Tuning a nanobody against a bacterial glycolate utilization protein

The target is a bacterial glycolate utilization protein, or possibly one domain of it. The site under study covers the end of a helix, the loop that follows, and neighbouring parts of a second loop and helix.

Target sequence: MTIKLDMAQAMIEKARAHAVTIGLAINIAVVDGGGHLVAFARMDGSILGSIEIALAKAKTSVLFNGPSENLWEFCKPGGAAPATEYTNGGLIPYAGGLPMHDDSGTLIGAIGVSGGMPVQDGEVARIALGKETR

Starting nanobody: QVQLQESGGGLVQPGGSLRLSCAASGSTSSIRAMGWYRQAPGKQRELVAAILTYGSTAYADSVKGRFTISRDNAKNTVYLQMNSLKPEDTAVYYCTALVSIGYIRYWGQGTQVTVSS

Backbone model:
Amino acid sequence: MTIKLDMAQAMIEKARAHAVTIGLAINIAVVDGGGHLVAFARMDGSILGSIEIALAKAKTSVLFNGPSENLWEFCKPGGAAPATEYTNGGLIPYAGGLPMHDDSGTLIGAIGVSGGMPVQDGEVARIALGKETR
Amino acid sequence: QVQLQESGGGLVQPGGSLRLSCAASGSTSSIRAMGWYRQAPGKQRELVAAILTYGSTAYADSVKGRFTISRDNAKNTVYLQMNSLKPEDTAVYYCTALVSIGYIRYWGQGTQVTVSS
Repeated sequence: MTIKLDMAQAMIEKARAHAVTIGLAINIAVVDGGGHLVAFARMDGSILGSIEIALAKAKTSVLFNGPSENLWEFCKPGGAAPATEYTNGGLIPYAGGLPMHDDSGTLIGAIGVSGGMPVQDGEVARIALGKETR
Repeated sequence: QVQLQESGGGLVQPGGSLRLSCAASGSTSSIRAMGWYRQAPGKQRELVAAILTYGSTAYADSVKGRFTISRDNAKNTVYLQMNSLKPEDTAVYYCTALVSIGYIRYWGQGTQVTVSS
């Protein structure tokens, strides 16, 4: 199963609109269940370095079937899996990536958001998926 | 420090139009976003529209297609053009500015908009 373009564009628009309300110019990536890019948006004025970070957050989320920040527990100092973030062409072990599942619980893709502080990027990602803000 | 001065509120019949203005003064170079919130009696303050320095805009669903936010960067002023006004738009409208460090949000004093049927 894979994310359709219309769904990806709708999530990107939700992310973009929320980012405006909190004063952020961000990059937003949506990937399918295999980690392949479906849609991407770069807001005007966003930091160019966060283009690849947004892509990598989405990749991290789909490849590990969880929020991108969950990888930190494994690759942090003293964690069980040091240097994991250097695999897979580069992974991002902080907030802003979220996986997407269908109603049966099947992983179907991920969103990645970058351009603000990680906690803000995570908030935007949650809003884009229709989840509670924290 | 940022000070915000709203103007343009008033009484209007349903279907009418108003244009709100908000001029920012003080340390305006740190402003990342400006916008408008509104609060009807007994309700929570809600987003109406917002605009980034680079021009990206967002609107509440209830006002899309009827309201337009715009910015005059030279004057540090934002405008809210409100068309096809409905009684449900009756509220105090507050200008807001979001500055970078600490995510500090400044508010204007508010201007009353009343749409009477």

The binder is a 117-residue nanobody, numbered sequentially along its chain rather than by an antibody scheme. All structures and effects on binding come from a model's predictions, and none is measured. Each mutant is built on the running best and compared with it.

1. The first mutant combines R32L, T57Y and L98Q. In the starting binder, Arg32 of CDR1 hydrogen-bonds to the backbone of target Gly23, Thr57 of CDR2 makes a backbone hydrogen bond to target Arg16, and Leu98 of CDR3 rests against target Ile22. This variant is predicted to be a much weaker binder than the starting design. The model cannot place it reliably, and with all three loops altered, no single mutation can be blamed.

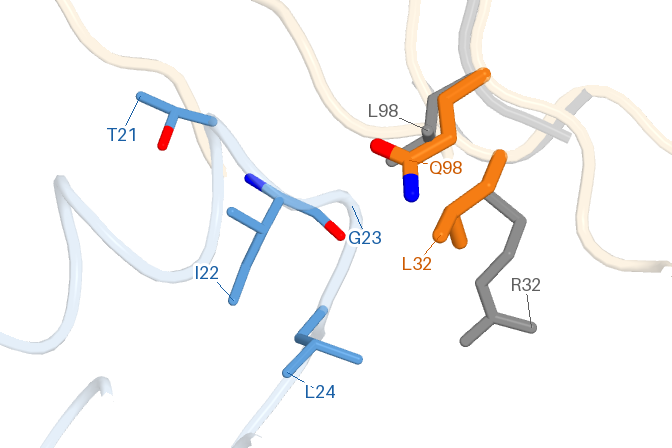
R32L and L98Q overlaid on the earlier pose near target Thr21, Ile22, Gly23 and Leu24, with old side chains gray, new ones orange and target residues blue. Here and below, any dashes link polar atoms that lie close in one sampled model; the text goes by what most predictions agree on, which may be fewer bonds.

2. R32F changes only the arginine that reaches the backbone of target Gly23. The mutant shows far poorer predicted binding, again without a dependable pose. A rigid, nonpolar ring probably suits this exposed stretch of backbone less well than a flexible side chain with a polar tip.

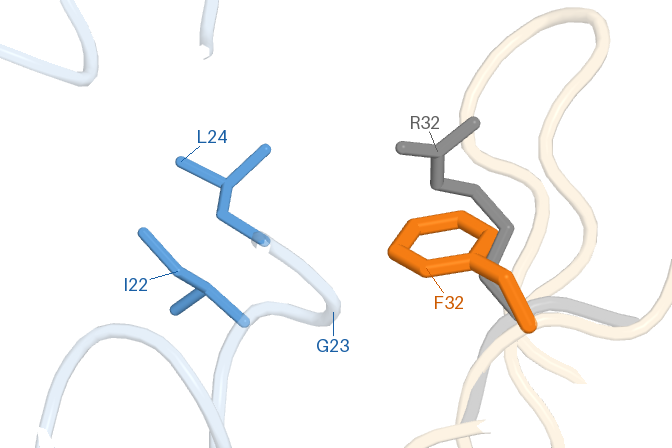
R32F overlaid on the earlier pose beside target Ile22, Gly23 and Leu24.

3. Next come I51K, S56P and R105Y. In CDR2, Ile51 grazes target Val20, and Ser56 brushes target Arg16, Val20 and Met43. Arg105 of CDR3 hydrogen-bonds to the backbone of target Thr21. Predicted affinity drops sharply, and no binding mode can be trusted. Proline may distort CDR2, or lysine may be uncomfortable in a normally hydrophobic position, but the effects cannot be separated.

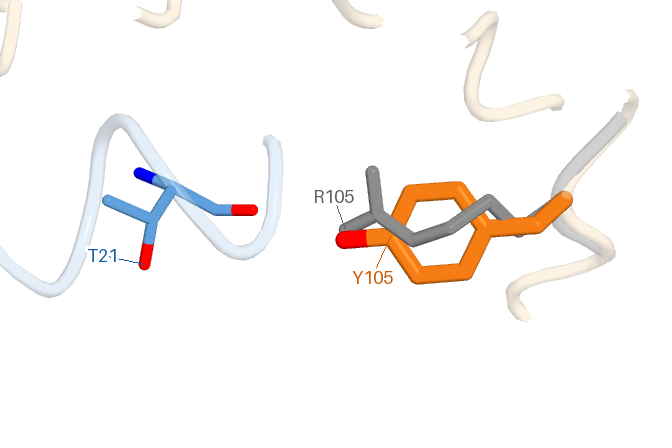
R105Y overlaid on the earlier pose near target Thr21.

4. Y54S, S56D and L98V are made together. Tyr54 of CDR2 lies against target Asp44 and Gly45, Ser56 lightly touches the patch around target Arg16, and Leu98 meets target Ile22. By the model's reckoning, this mutant is a much stronger binder, and it becomes the running best. Ser54 only grazes Asp44, Asp56 keeps the light contacts of serine, and Val98 brushes target Thr21 through Gly23. Binder Ala50 now meets Thr21, while binder Leu52 loses contact with target Ala25. Smaller side chains may let the nanobody settle differently, and aspartate complements the charge of Arg16, though no mutation can be credited alone.

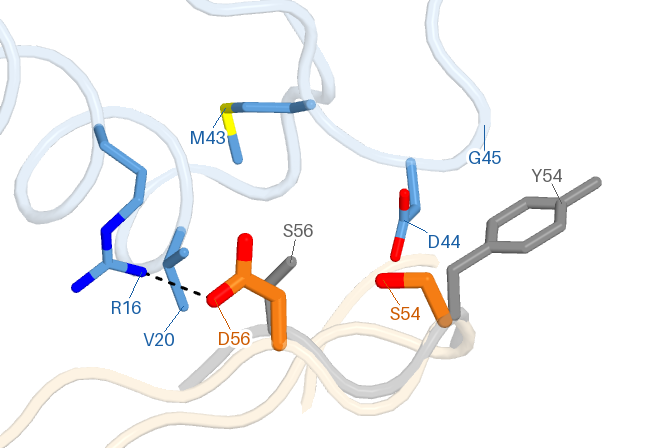
S56D and Y54S with target Arg16, Val20, Met43, Asp44 and Gly45.

5. R105S shortens the CDR3 arginine that bonds to the backbone of target Thr21. This variant is predicted to bind about as well as the running best and is not kept. Ser105 makes no lasting contact, but binder Ile101 now leans on target Gln120, and binder Gly102 forms a backbone-to-backbone hydrogen bond with target Ile22. These new CDR3 contacts may make up for the lost bond.

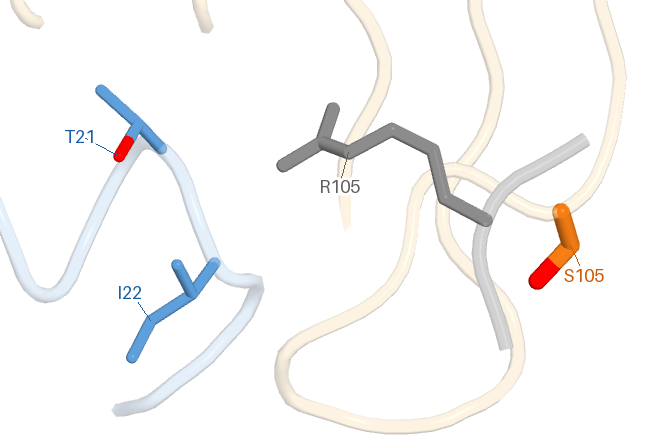
R105S near target Thr21 and Ile22.

6. This mutant carries I51W, L52F and Y103E. Ile51 skims target Val20, Leu52 covers target Val20 and Gly23, and Tyr103 of CDR3 lies against target Gln120. It shows much poorer computed binding, with no reliable pose. Two larger rings may crowd CDR2, while glutamate exchanges a broad packing surface for a charge. Either could contribute.

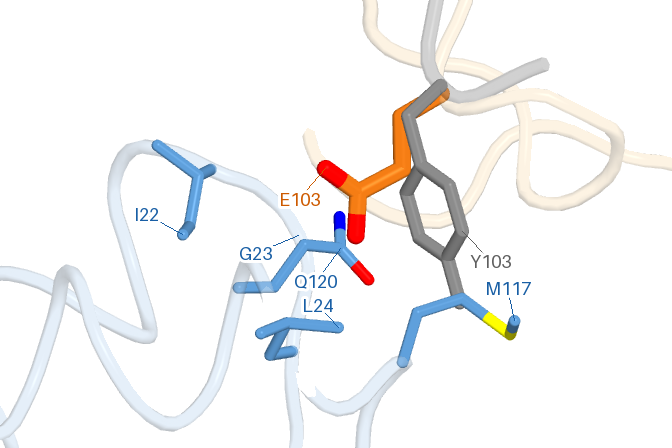
Y103E overlaid on the earlier pose among target Ile22, Gly23, Leu24, Met117 and Gln120.

7. I101P alters a CDR3 residue that has no persistent target contact in the running best. Predicted affinity goes up, and the mutation is carried forward. Pro101 has no persistent contact either, so the contacts do not explain the gain. Because proline restricts the backbone, it may hold the loop in a shape suited to binding.

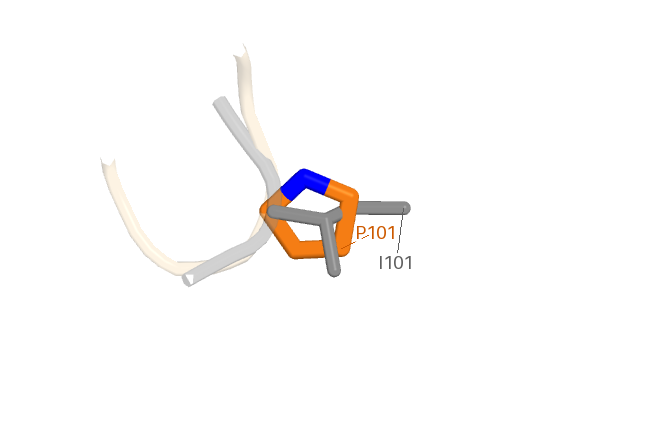
I101P, with no target residue close enough to be drawn.

8. A33S adds a hydroxyl to a CDR1 alanine that just reaches target Val20 and Gly23. By the model's reckoning, the mutant is about as good a binder as the running best, so alanine stays. Ser33 brushes the whole stretch from Val20 to Gly23 without forming a hydrogen bond. It may be too short to engage the backbone there.

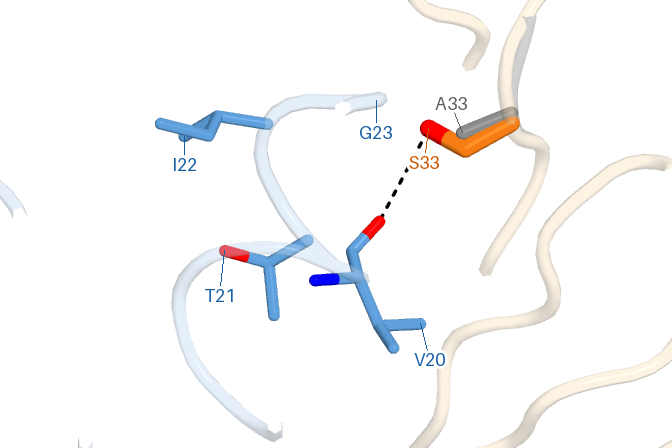
A33S facing target Val20, Thr21, Ile22 and Gly23.

9. R32L is now paired with A50T and V98Y. In the running best, Arg32 both bonds to and rests on target Gly23, Ala50 of CDR2 sits against target Thr21, and Val98 has settled against target Ile22. This variant is predicted to be a far weaker binder, and the model finds no convincing placement. Removing the polar tip at position 32 and enlarging two closely packed residues are all plausible causes.

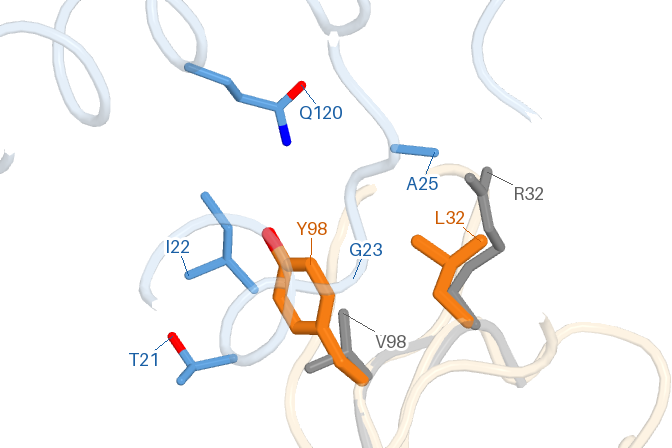
V98Y and R32L overlaid on the earlier pose near target Thr21, Ile22, Gly23, Ala25 and Gln120.

10. R32V, A50H and V98L change the same three positions, which face target Gly23, Thr21 and Ile22 respectively. The mutant shows much poorer predicted binding and no dependable pose. Leucine at 98 was compatible with a pose in the starting design, so suspicion falls more on the nonpolar Val32 or the bulky His50, although neither is tested alone.

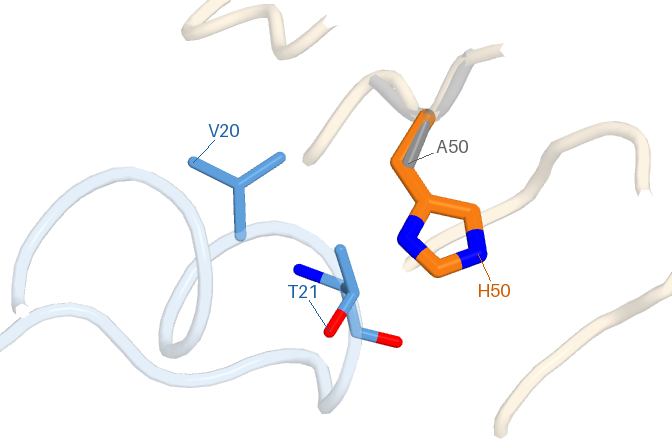
A50H overlaid on the earlier pose beside target Val20 and Thr21.

11. V98Q puts an amide in place of the valine that meets target Ile22. Predicted affinity falls steeply. The mutant still has a pose, with Gln98 lying against both Ile22 and target Gly23, so touching more of the target is not enough. The likely cost is pressing a longer, polar side chain against a hydrophobic one without gaining a hydrogen bond.

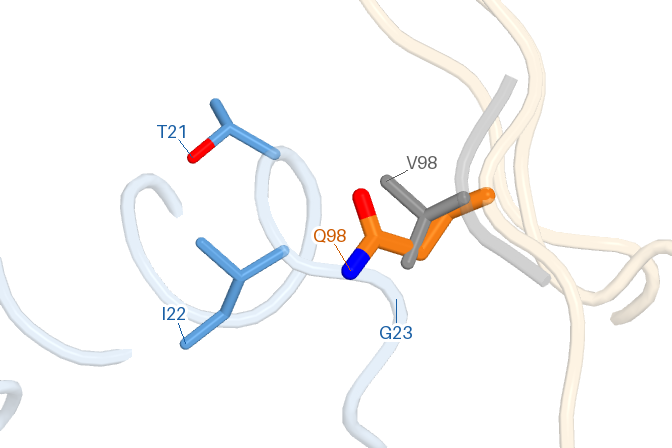
V98Q against target Thr21, Ile22 and Gly23.

12. A33N and I104Q are introduced together. Ala33 lightly touches target Val20 and Gly23, whereas Ile104 of CDR3 has no lasting target contact. By the model's reckoning, this mutant is a stronger binder, and it becomes the running best. Asn33 hydrogen-bonds to the backbone of target Val20 and Thr21 and rests on Gly23, while Gln104 remains out of contact. The last turn of a helix leaves carbonyl oxygens without their usual partners, and asparagine can plausibly reach them where serine cannot. That makes Asn33 the likelier contributor, though an indirect effect of Gln104 is possible.

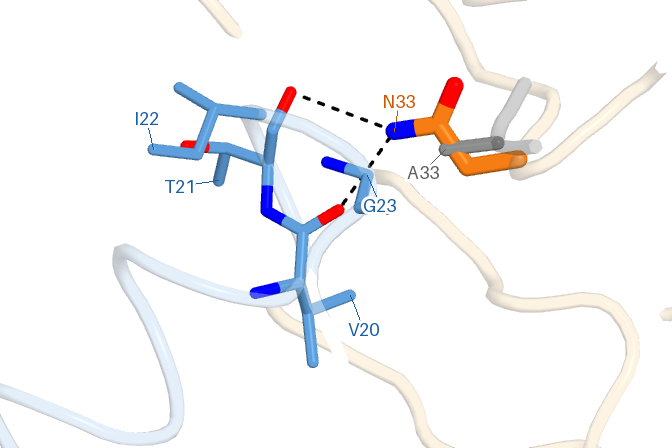
A33N with target Val20, Thr21, Ile22 and Gly23.

13. This mutant combines R32Y, T57Y and A58I. Arg32 engages target Gly23, Thr57 makes its backbone hydrogen bond to target Arg16, and Ala58 of CDR2 nestles against target Ala17 and Val20. The variant is predicted to be a much weaker binder and cannot be positioned with confidence. The ring at 32 echoes R32F, but extra bulk at 57 and 58 could also push CDR2 off the helix.

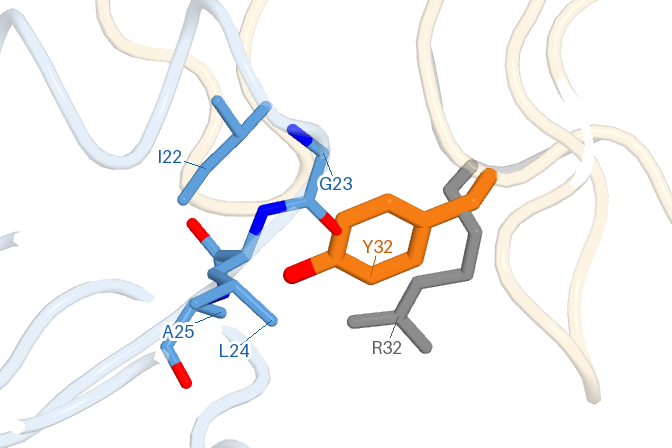
R32Y overlaid on the earlier pose near target Ile22, Gly23, Leu24 and Ala25.

14. D56K and Y103L come next. In the running best, Asp56 lies against target Arg16 and Val20 and forms a salt bridge with Arg16, while Tyr103 contacts target Leu24 and Gln120. The mutant shows far poorer computed binding. Lys56 turns to form a salt bridge with target Asp44, and binder Ala50 loses a contact with Val20. Leu103 keeps both of tyrosine's partners. The charge reversal probably hurts by drawing CDR2 away from the helix, but the smaller surface of leucine may share the blame.

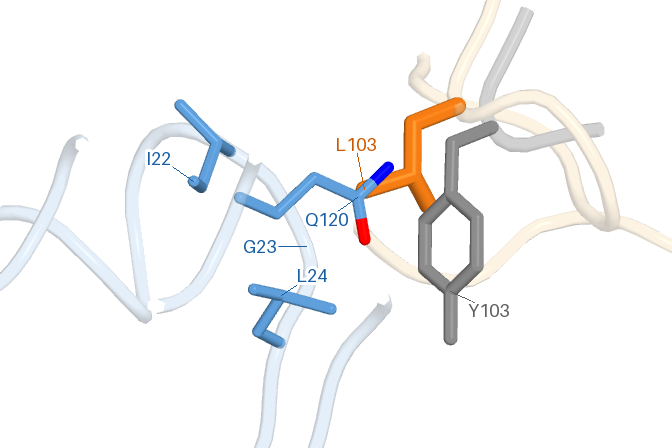
Y103L near target Ile22, Gly23, Leu24 and Gln120.

15. R32Q replaces the arginine that bonds to and rests on target Gly23 with an uncharged amide. Predicted affinity stays about the same, and the running best is retained. Gln32 still lies against Gly23 but makes no hydrogen bond. In this background, then, neither the charge nor that bond seems essential, and a long, flexible, polar side chain appears to suffice.

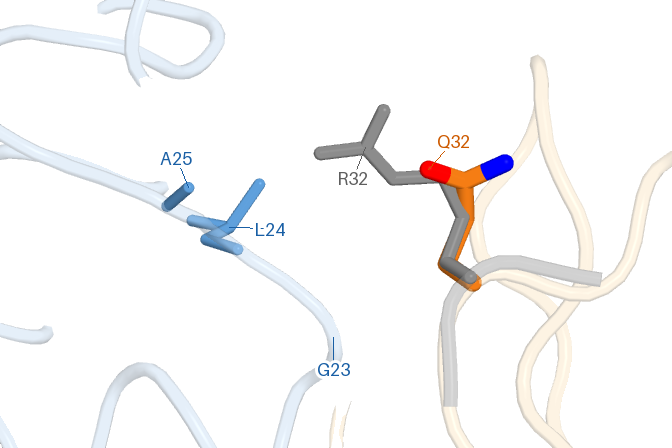
R32Q beside target Gly23, Leu24 and Ala25.

16. I51V trims a methyl group from the CDR2 residue that skims target Val20. By the model's reckoning, the mutant binds about as well as the running best, and it is not adopted. Val51 makes the same faint contact, which suggests that the extra methyl does little for the interface.

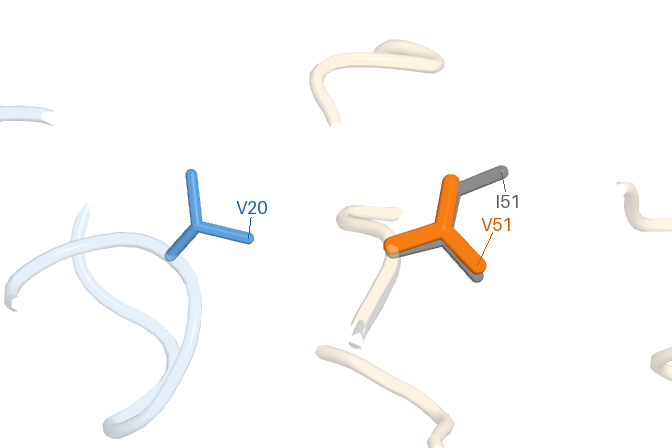
I51V near target Val20.

17. N33K and L52H alter neighbours at the helix end. Asn33 bonds to the backbone of target Val20 and Thr21, and Leu52 covers target Val20 and Gly23. This variant is predicted to be a far weaker binder, with no trustworthy pose. Lysine may be too long to reproduce the asparagine's bonds, and histidine brings polarity to a hydrophobic contact, but their shares are unknown.

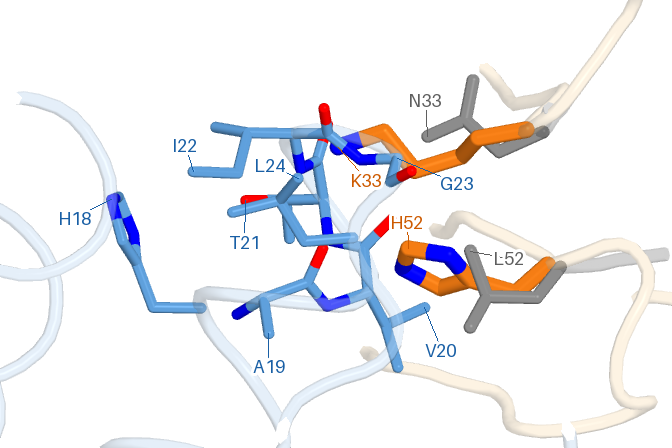
L52H and N33K overlaid on the earlier pose along target His18 through Leu24.

The best design overall is mutant 12, which carries A33N, Y54S, S56D, L98V, I101P and I104Q. It is predicted to bind far better than the starting nanobody, and the model is confident about its interface.

Final nanobody: QVQLQESGGGLVQPGGSLRLSCAASGSTSSIRNMGWYRQAPGKQRELVAAILTSGDTAYADSVKGRFTISRDNAKNTVYLQMNSLKPEDTAVYYCTAVVSPGYQRYWGQGTQVTVSS

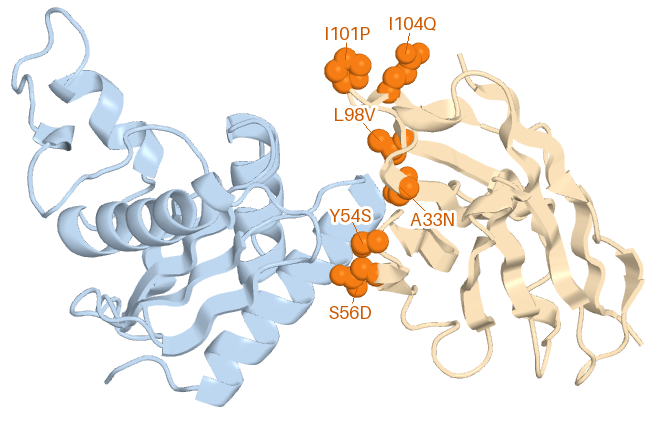
The final complex, with the target pale blue, the binder pale orange and side chains that differ from the start shown as orange spheres.

Against this target, the predictions favor a binder that fits closely around the helix end, from target Arg16 to Leu24. On the polar side, they favor asparagine at binder position 33 for the backbone of Val20 and Thr21, aspartate at 56 opposite Arg16, and arginine or glutamine at 32 over Gly23. Binder Thr57 and Arg105 add hydrogen bonds involving backbone atoms, although the Arg105 bond appears replaceable.

The packing in the best design comes mostly from aliphatic binder residues: Ala50, Leu52 and Ala58 around target Val20, framework Leu47 on Thr21, and Val98 on Ile22. Binder Tyr103 extends the interface to Leu24 and Gln120, and proline is favored at 101 despite making no lasting contact.

The clearest things to avoid, according to the predictions, are phenylalanine at 32 and glutamine at 98, each tested alone. Other hydrophobic residues at 32, lysine at 33 or 56, and larger side chains at 50, 51, 52, 57 or 58 appear only in combinations that fare badly, so the case against each is less certain.